# Mutating a minibinder against a Chloroflexota ATP-binding protein

The target is an ATP-binding protein from unclassified Chloroflexota, or possibly one domain of it.

Target sequence: MRASRSSGPSAHPGHAGHAGHGGPPAPVVGTYITEVKLPAIVDYILAAKRAAGALGLVVGFSLQEIDELNIAVTQACENAIAAANEQWGRGNGQLKLLFKTQPRRLEVEVRSVPPRAVEMQQAVRPARRAEAVDYESVGVNMIRLFVDELRYHRDQQTGIMRMRMVKYLIE

Starting binder sequence: MSLEEAFEILEVILKAFGNNIDESIREQILRVYKIKGFTLEYDPEKNEWILSKGRKAYVYDINTGKSRKAPSPSSLEQ

Computed backbone of the complex, before any changes:
């Protein structure tokens, strides 16, 4: 059954705002959730960026705003990978991205995810090390340039990192 | 985002590095601020960062860790 919106524009499969048609694209009319799970490995950040960019287009962000979103998502993923590597060893954790698309609003939450429960017993011993440079804070603050809301949390006991970013479509 | 908000973020970033900013990190900072639409300059002779937009500028002095307002370098031209 085709999604039948109030049918002012006769939107059809693959249709309305499609190039060459006269109708505008259908707007986002509710909250939709997309989840992506990836290895906590830098090579997989590209998949996260592609998902963020595509969902940004669904919300209606400009190319500049999508570029900004991609920078923010890349940095958030890098922070989550660093947290996962620190806590559970290189390559053992995962990334989970949760996207909420809403009218004129995109929310992205990035989390580091521990290895499976059996492996977690040996990996869940948080160890934060002091460094000369606080790269975690640097990354968080760079993201603030590109998003409208940012909330960051690192659980001291589990080492799980969560970062929630919101970008509003202004026009 | 206002120049003041962008400068507050820059201060936090630069304080986290202290005197440990290498060229690669410096280039990254310059690039992200340019993408956001600010003019950001690093003066290696004075060891200062200058963030500007329009007629206003803010300066962060790495040696002292102190900030100041300044006229934009471009606003001094006719």
């Amino acid at each position: 059954m085709r999604a039948s919106r109030s049918s002012g524009p006769s939107a059809h499969p693959g249709h309305a705002g499609h190039a060459g048609h006269g109708g505008p694209p259908a707007p986002v009319v509710g909250t939709y959730i997309t989840e992506v799970k990836l290895p906590a490995i830098v090579d997989y950040i590209l998949a996260a960026k592609r998902a963020a960019g595509a969902l940004g287009l669904v919300v209606g962000f400009s190319l500049q705003e999508i570029d900004e979103l991609n920078i923010a998502v890349t940095q958030a993923c890098e922070n989550a990978i660093a947290a996962a590597n620190e806590q559970w060893g290189r390559g053992n954790g995962q990334l989970k991205l949760l996207f909420k698309t809403q009218p004129r609003r995109l929310e992205v939450e990035v989390r580091s995810v521990p290895p499976r429960a059996v492996e977690m017993q040996q990996a869940v011993r948080p160890a934060r090390r002091a460094e000369a440079v606080d790269y975690e804070s640097v990354g968080v603050n760079m993201i603030r340039l590109f998003v409208d809301e940012l909330r960051y949390h690192r659980d001291q006991q589990t080492g799980i990192m969560r970062m929630r970013m919101v970008k509003y479509l202004i026009e | 985002m206002s120049l003041e908000e962008a400068f507050e973020i820059l201060e936090v970033i630069l304080k986290a590095f202290g005197n440990n900013i290498d060229e690669s990190i410096r280039e990254q900072i310059l690039r992200v601020y340019k993408i956001k639409g600010f003019t950001l300059e690093y003066d290696p002779e004075k060891n200062e960062w200058i963030l500007s937009k329009g007629r206003k500028a803010y300066v962060y002095d790495i040696n002292t860790g102190k900030s100041r307002k300044a006229p934009s370098p471009s606003s001094l031209e006719q």

All structures are predicted, and the binding outcomes are computed from them rather than measured.

## 1. Ile9 to Glu, Phe17 to Leu

Mutating binder Ile9 to Glu and Phe17 to Leu gives a far poorer predicted binder, so the starting design remains the parent. Both positions lie in the binder's first helix, where Ile9 packs against target Asn141, Arg144 and Leu145, and Phe17 against target Val133, Tyr135 and Val138. The candidate has no reliably modelled pose, and the two effects cannot be separated here.

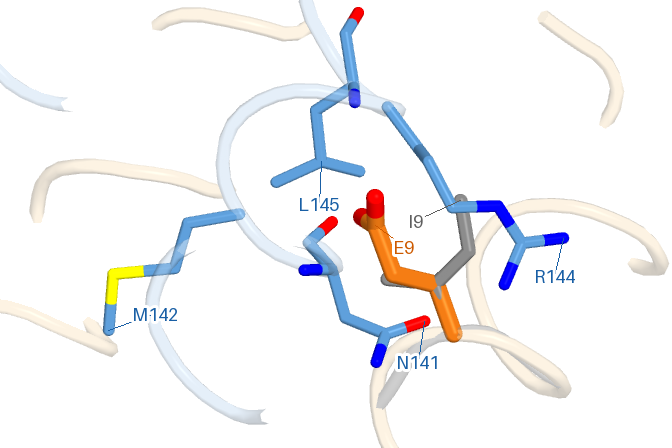
Ile9 to Glu is overlaid on the parent's pose, with the old side chain gray, the new one orange, and target Asn141, Met142, Arg144 and Leu145 blue. Only one of the repeated predictions is pictured each time, with dashes for its possible hydrogen bonds; the description keeps to bonds found in a majority of the models.

## 2. Ile13 to Leu, Phe17 to Tyr, Gln28 to Gly, Lys36 to Gly

With Ile13 to Leu, Phe17 to Tyr, Gln28 to Gly and Lys36 to Gly, predicted binding is greatly reduced. In the parent, Ile13 and Gln28 both meet target Met142, while Lys36 forms a salt bridge with target Glu68 and a hydrogen bond to the backbone of target Leu145. The glycines remove contacting side chains and may loosen the second helix, which could explain why no dependable pose emerges.

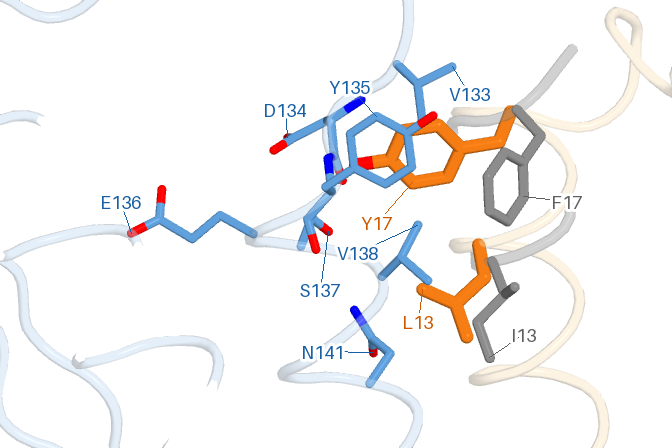
Phe17 to Tyr and Ile13 to Leu are overlaid on the parent's pose near target Tyr135, Val138 and Asn141.

## 3. Ile9 to Leu, Ile25 to Val

Ile9 to Leu together with Ile25 to Val sharply reduces predicted binding. Ile25, in the second helix, only grazes target Tyr135, whereas Ile9 is well engaged. Both mutations preserve hydrophobicity, so side-chain shape may matter, but the candidate's placement is too uncertain to show how.

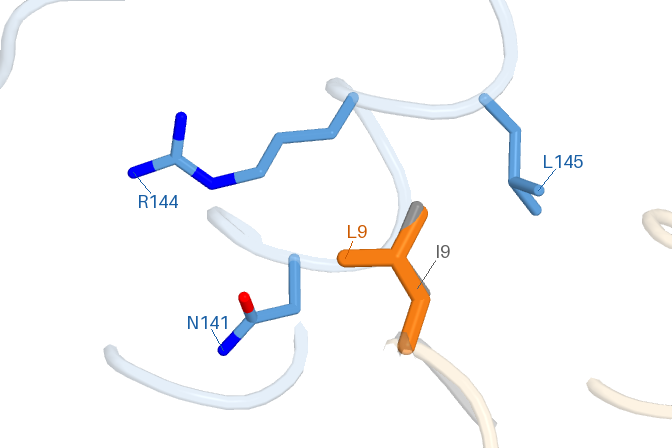
Ile9 to Leu is shown with target Asn141, Arg144 and Leu145.

## 4. Met1 to Glu, Lys36 to Pro

The candidate carrying Met1 to Glu and Lys36 to Pro is a much poorer predicted binder. Both original residues touch target Leu145, Met1 from the terminal loop and Lys36 from the second helix. No convincing complex is modelled. Glutamate may be unwelcome beside a leucine, and proline may distort the helix while giving up lysine's polar contacts.

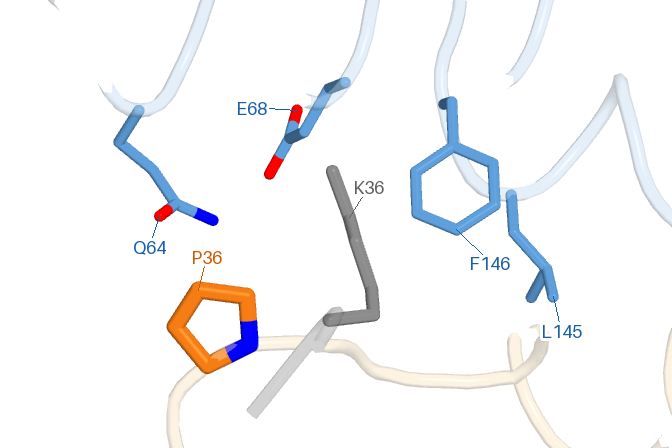
Lys36 to Pro is overlaid on the parent's pose beside target Glu68, Leu145 and Phe146.

## 5. Phe17 to Tyr, Gln28 to Asn, Ile29 to Phe, Tyr33 to His

Predicted binding is strongly reduced by Phe17 to Tyr, Gln28 to Asn, Ile29 to Phe and Tyr33 to His. Along the parent's second helix, Gln28 rests on target Met142, Ile29 brushes the same residue, and Tyr33 lies against target Leu145. Changing size and polarity over this nonpolar surface plausibly spoils the fit, although the new contacts cannot be established.

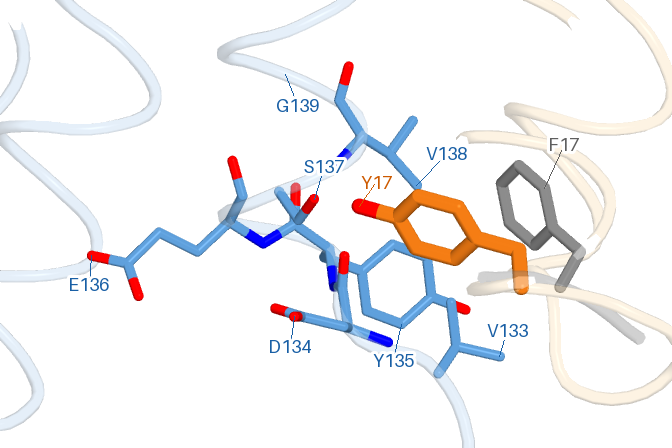
Phe17 to Tyr is overlaid on the parent's pose near target Val133, Tyr135 and Val138.

## 6. Ile9 to Glu

On its own, Ile9 to Glu makes a far poorer predicted binder. The isoleucine's packing against target Asn141, Arg144 and Leu145 gives way to an undefined pose. Glutamate could in principle pair with the arginine, but the site appears to need nonpolar contact more. This mutation is enough to account for the result of candidate 1.

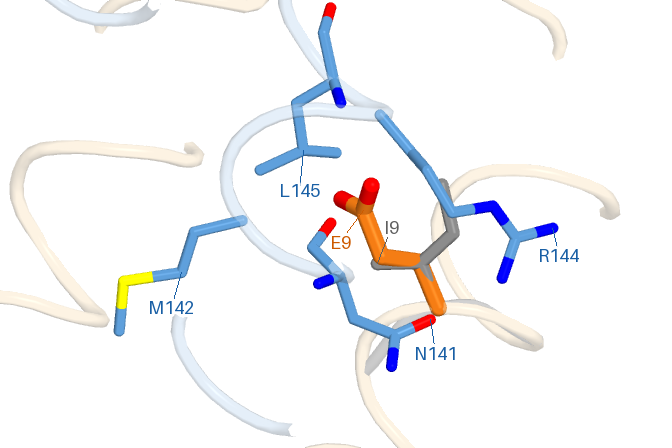
Ile9 to Glu is overlaid on the parent's pose beside target Asn141, Arg144 and Leu145.

## 7. Ile13 to Met, Lys36 to Arg

Combining Ile13 to Met with Lys36 to Arg improves predicted binding, and this candidate becomes the parent. In the first helix, Met13 keeps the contact with target Asn141 and exchanges target Met142 for Val138. Arg36 retains the hydrogen bond to the target Leu145 backbone and the packing against target Phe146. It loses the salt bridge to target Glu68 and the packing on Leu145, but also avoids a close like charge, target Lys167. Elsewhere, binder Phe17 loses touch with target Val133.

Reduced repulsion or a better fit of the flexible methionine could underlie the gain, but neither mutation is isolated.

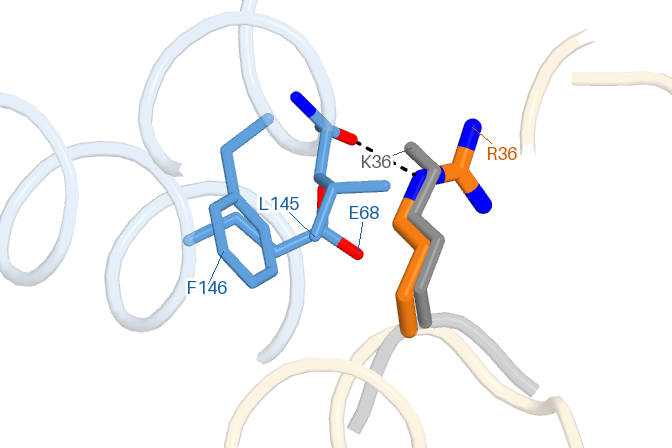
Lys36 to Arg is shown with target Glu68, Leu145 and Phe146.

## 8. Ile9 to Ser, Ala16 to Lys

Ile9 to Ser with Ala16 to Lys leaves predicted binding greatly reduced. The binder adopts a different pose, in which Ser9 only skims target Ile71. Position 16, formerly at the edge of target Asp134, now meets target Phe146 and forms a salt bridge with target Glu68. The new ion pair apparently does not compensate for the original packing.

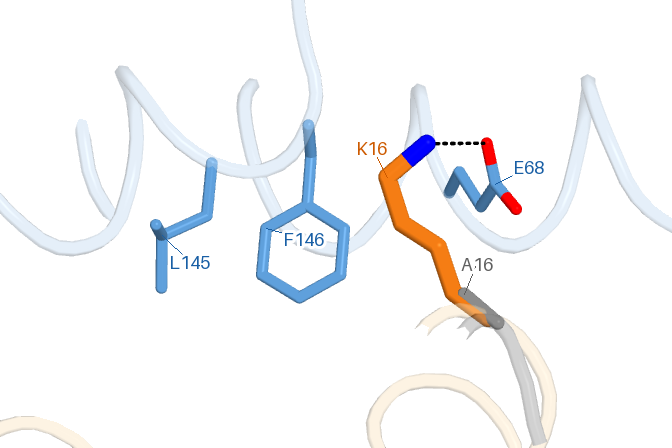
Ala16 to Lys is shown near target Glu68, Leu145 and Phe146, with the parent laid onto the new pose.

## 9. Gln28 to Ile, Tyr33 to Phe, Ile35 to Glu, Arg36 to Lys

Gln28 to Ile, Tyr33 to Phe, Ile35 to Glu and Arg36 to Lys yield a much poorer predicted binder. All alter second-helix contacts, and the resulting pose is unreliable. A plausible liability is Glu35, which puts a charge where isoleucine packs against target Ile71 and Phe146, though the other mutations may contribute.

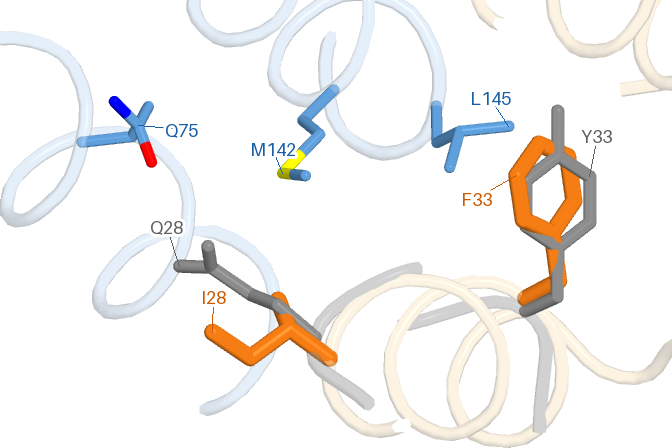
Gln28 to Ile and Tyr33 to Phe are overlaid on the parent's pose near target Gln75, Met142 and Leu145.

## 10. Ile62 to Val

After Ile62 to Val, predicted binding is essentially unchanged, and the parent is retained. Neither side chain at this loop position makes a persistent target contact, which probably explains why removing a methyl group matters so little.

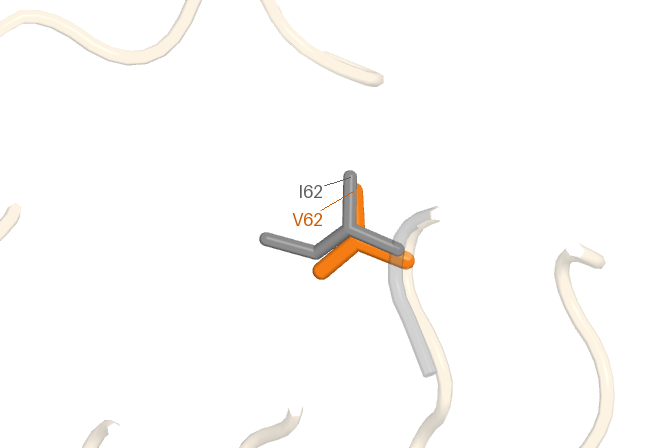
Ile62 to Val is shown with no target residue near enough to draw.

## 11. Ile9 to Thr, Met13 to Ile, Val32 to Ile, Arg36 to Asn

Together, Ile9 to Thr, Met13 to Ile, Val32 to Ile and Arg36 to Asn sharply reduce predicted binding. The parent's Val32 sits against target Leu145 and Phe146, which Arg36 also engages. No trustworthy pose remains to inspect, but threonine offers less nonpolar surface at position 9, and asparagine may be too short to replace arginine's hydrogen bond.

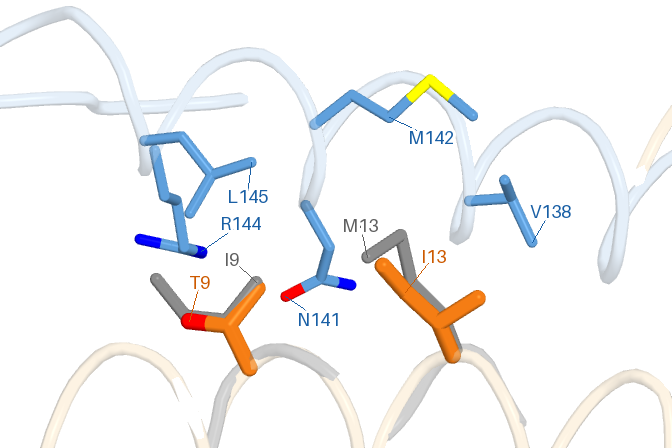
Ile9 to Thr and Met13 to Ile are overlaid on the parent's pose near target Val138, Asn141 and Leu145.

## 12. Phe17 to Leu

Phe17 to Leu alone produces a better predicted binder and is carried forward. Leucine keeps the packing against target Tyr135 and Val138 and drops the contact with target Asp134. A smaller aliphatic side chain may fit this nonpolar spot without crowding the aspartate. The same mutation appears in candidate 1, where Glu9 probably masks any benefit.

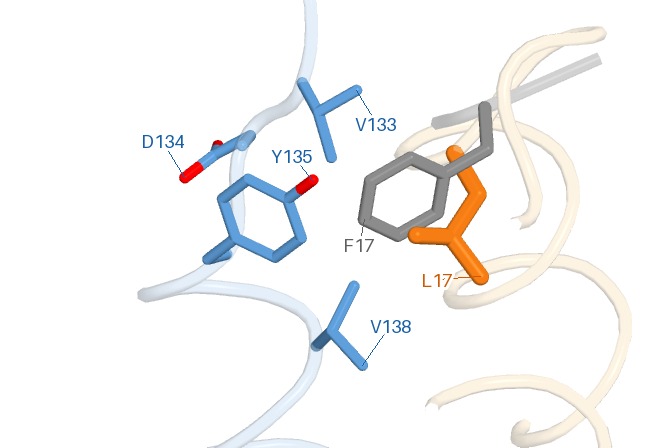
Phe17 to Leu is shown with target Asp134, Tyr135 and Val138.

## 13. Leu17 to Phe, Tyr33 to Phe, Ile35 to Leu, Arg36 to Ile

With Leu17 to Phe, Tyr33 to Phe, Ile35 to Leu and Arg36 to Ile, the candidate is a far poorer predicted binder. It reverses the preceding gain, and an isoleucine side chain cannot donate arginine's hydrogen bond to the target Leu145 backbone. Packing of position 35 against target Ile71 and Phe146 may also suffer, but the complex is too uncertain to tell.

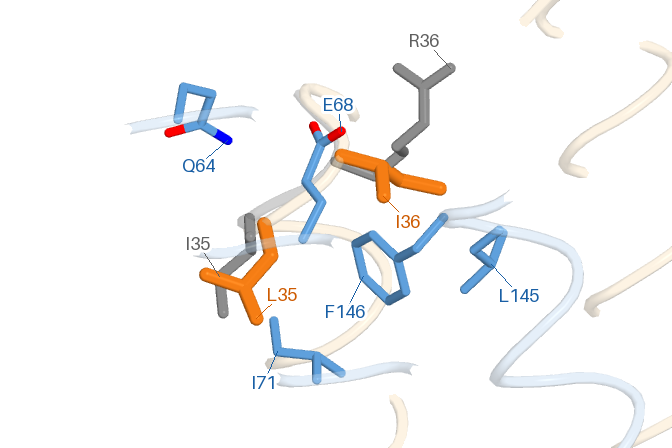
Arg36 to Ile and Ile35 to Leu are overlaid on the parent's pose near target Gln64, Ile71, Leu145 and Phe146.

## 14. Ile9 to Val, Leu17 to Ile, Val32 to Ile, Tyr33 to Asn

Ile9 to Val, Leu17 to Ile, Val32 to Ile and Tyr33 to Asn greatly reduce predicted binding. In the parent, Ile9, Val32 and Tyr33 converge on target Leu145. The shorter Val9 and Asn33 may leave that leucine poorly covered, although there is no reliable pose to confirm it.

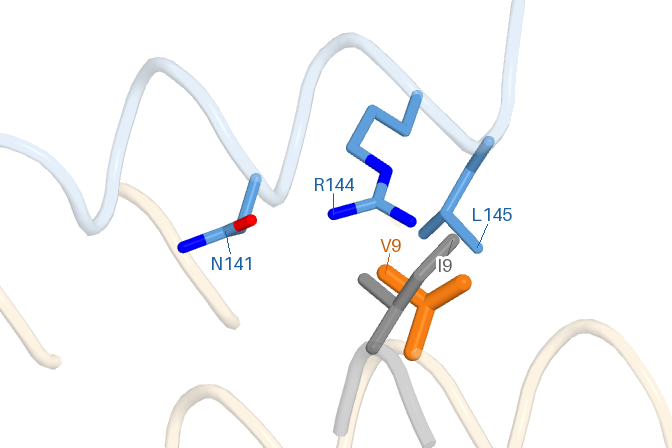
Ile9 to Val is shown with target Asn141, Arg144 and Leu145.

## 15. Leu17 to Val, Tyr33 to His

Pairing Leu17 to Val with Tyr33 to His gives a much poorer predicted binder. Its placement is unresolved. Valine may fall short of target Tyr135 and Val138, and the more polar histidine may suit target Leu145 less well than tyrosine does.

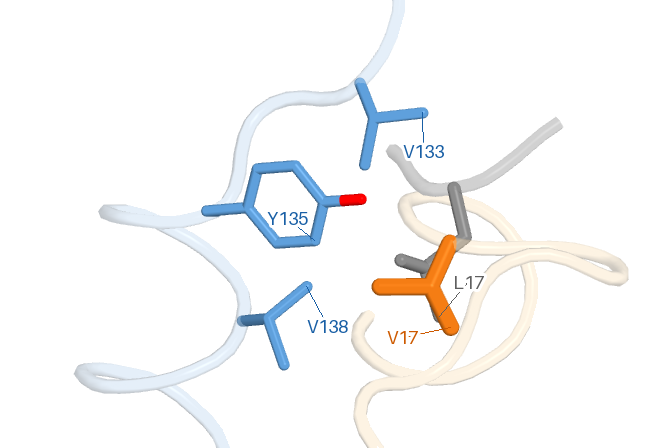
Leu17 to Val is shown with target Val133, Tyr135 and Val138.

## 16. Ile29 to Leu, Tyr33 to Trp

Under Ile29 to Leu and Tyr33 to Trp, predicted binding is strongly reduced. Trp33 still meets target Leu145, but position 29 loses its packing on target Met142, which binder Val32 now touches. Binder Met13 and Ile25 separate from target Val138 and Tyr135, respectively, and binder Gln28 loses a hydrogen bond to target Gln75. These scattered losses suggest that the new side chains disturb how both helices sit.

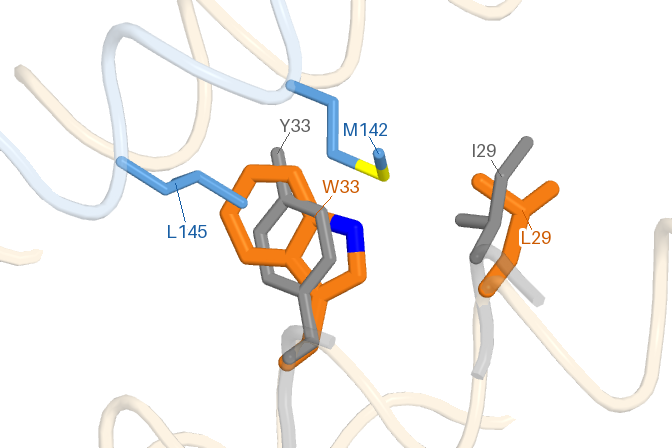
Tyr33 to Trp and Ile29 to Leu are shown with target Met142 and Leu145.

## 17. Val12 to Asp, Arg31 to Phe

Val12 to Asp and Arg31 to Phe leave predicted binding about the same, and neither is kept. Position 12 trades packing on target Asn141 for a salt bridge with target Arg144. Position 31 goes from no lasting contact to a glancing one with target Ile71, while binder Ile29 loses target Met142. The gains and losses may roughly cancel.

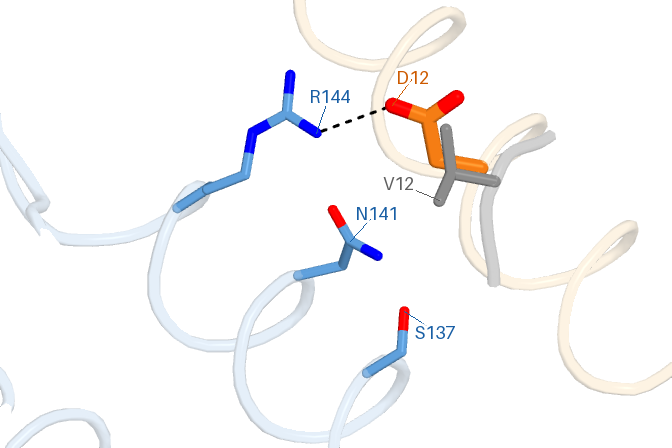
Val12 to Asp is shown with target Ser137, Asn141 and Arg144.

## 18. Ala16 to Ile, Val32 to Leu, Ile35 to Val, Glu41 to Gln

With Ala16 to Ile, Val32 to Leu, Ile35 to Val and Glu41 to Gln, predicted binding is improved, and all four are kept. Ile16 packs against target Asp134, Ser137 and Val138, which alanine scarcely reaches. Leu32 keeps target Phe146 and exchanges target Leu145 for Ile71 and Met142. Val35 preserves both the backbone hydrogen bond to target Gln64 and the packing on target Ile71 and Phe146. Position 41, on a strand, has no stable target contact before or after. Fuller packing at positions 16 and 32 is a likely explanation, though no mutation is tested alone.

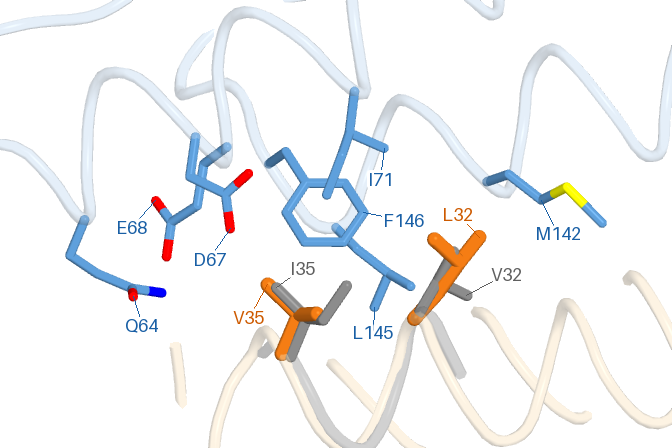
Ile35 to Val and Val32 to Leu are shown with target Gln64, Ile71, Met142 and Phe146.

## Final design and target preferences

Candidate 18 is the best design overall and a far better predicted binder than the start, with a confidently modelled interface. It carries Ile13 to Met, Ala16 to Ile, Phe17 to Leu, Val32 to Leu, Ile35 to Val, Lys36 to Arg and Glu41 to Gln.

Final binder sequence: MSLEEAFEILEVMLKILGNNIDESIREQILRLYKVRGFTLQYDPEKNEWILSKGRKAYVYDINTGKSRKAPSPSSLEQ

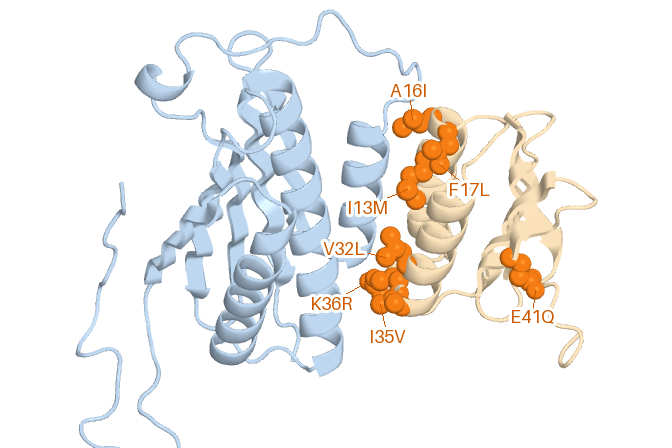
The final complex is shown with the target pale blue, the binder pale orange and the side chains that differ from the start as orange spheres.

The predictions favor two binder helices that cover target Ile71, Tyr135, Val138, Met142, Leu145 and Phe146 with closely fitted, mostly nonpolar side chains. On the first helix, they favor Ile9 against target Asn141, Arg144 and Leu145, with Met13, Ile16 and Leu17 around target Val138. Among the gains, only Leu17 is demonstrated alone. On the second helix, they favor aliphatic Leu32 and Val35 against target Ile71 and Phe146, Gln28 beside target Met142, Tyr33 on target Leu145, and a long hydrogen-bond donor, Arg36, reaching that leucine's backbone.

The predictions disfavor glutamate at binder position 9. Every other replacement of Ile9, every replacement of Tyr33 and every non-basic residue tried at position 36 also accompanies a large loss, though always alongside other mutations. Neither candidate that adds a salt bridge improves predicted binding, so well-shaped nonpolar packing appears more valuable on this surface than added charge pairs.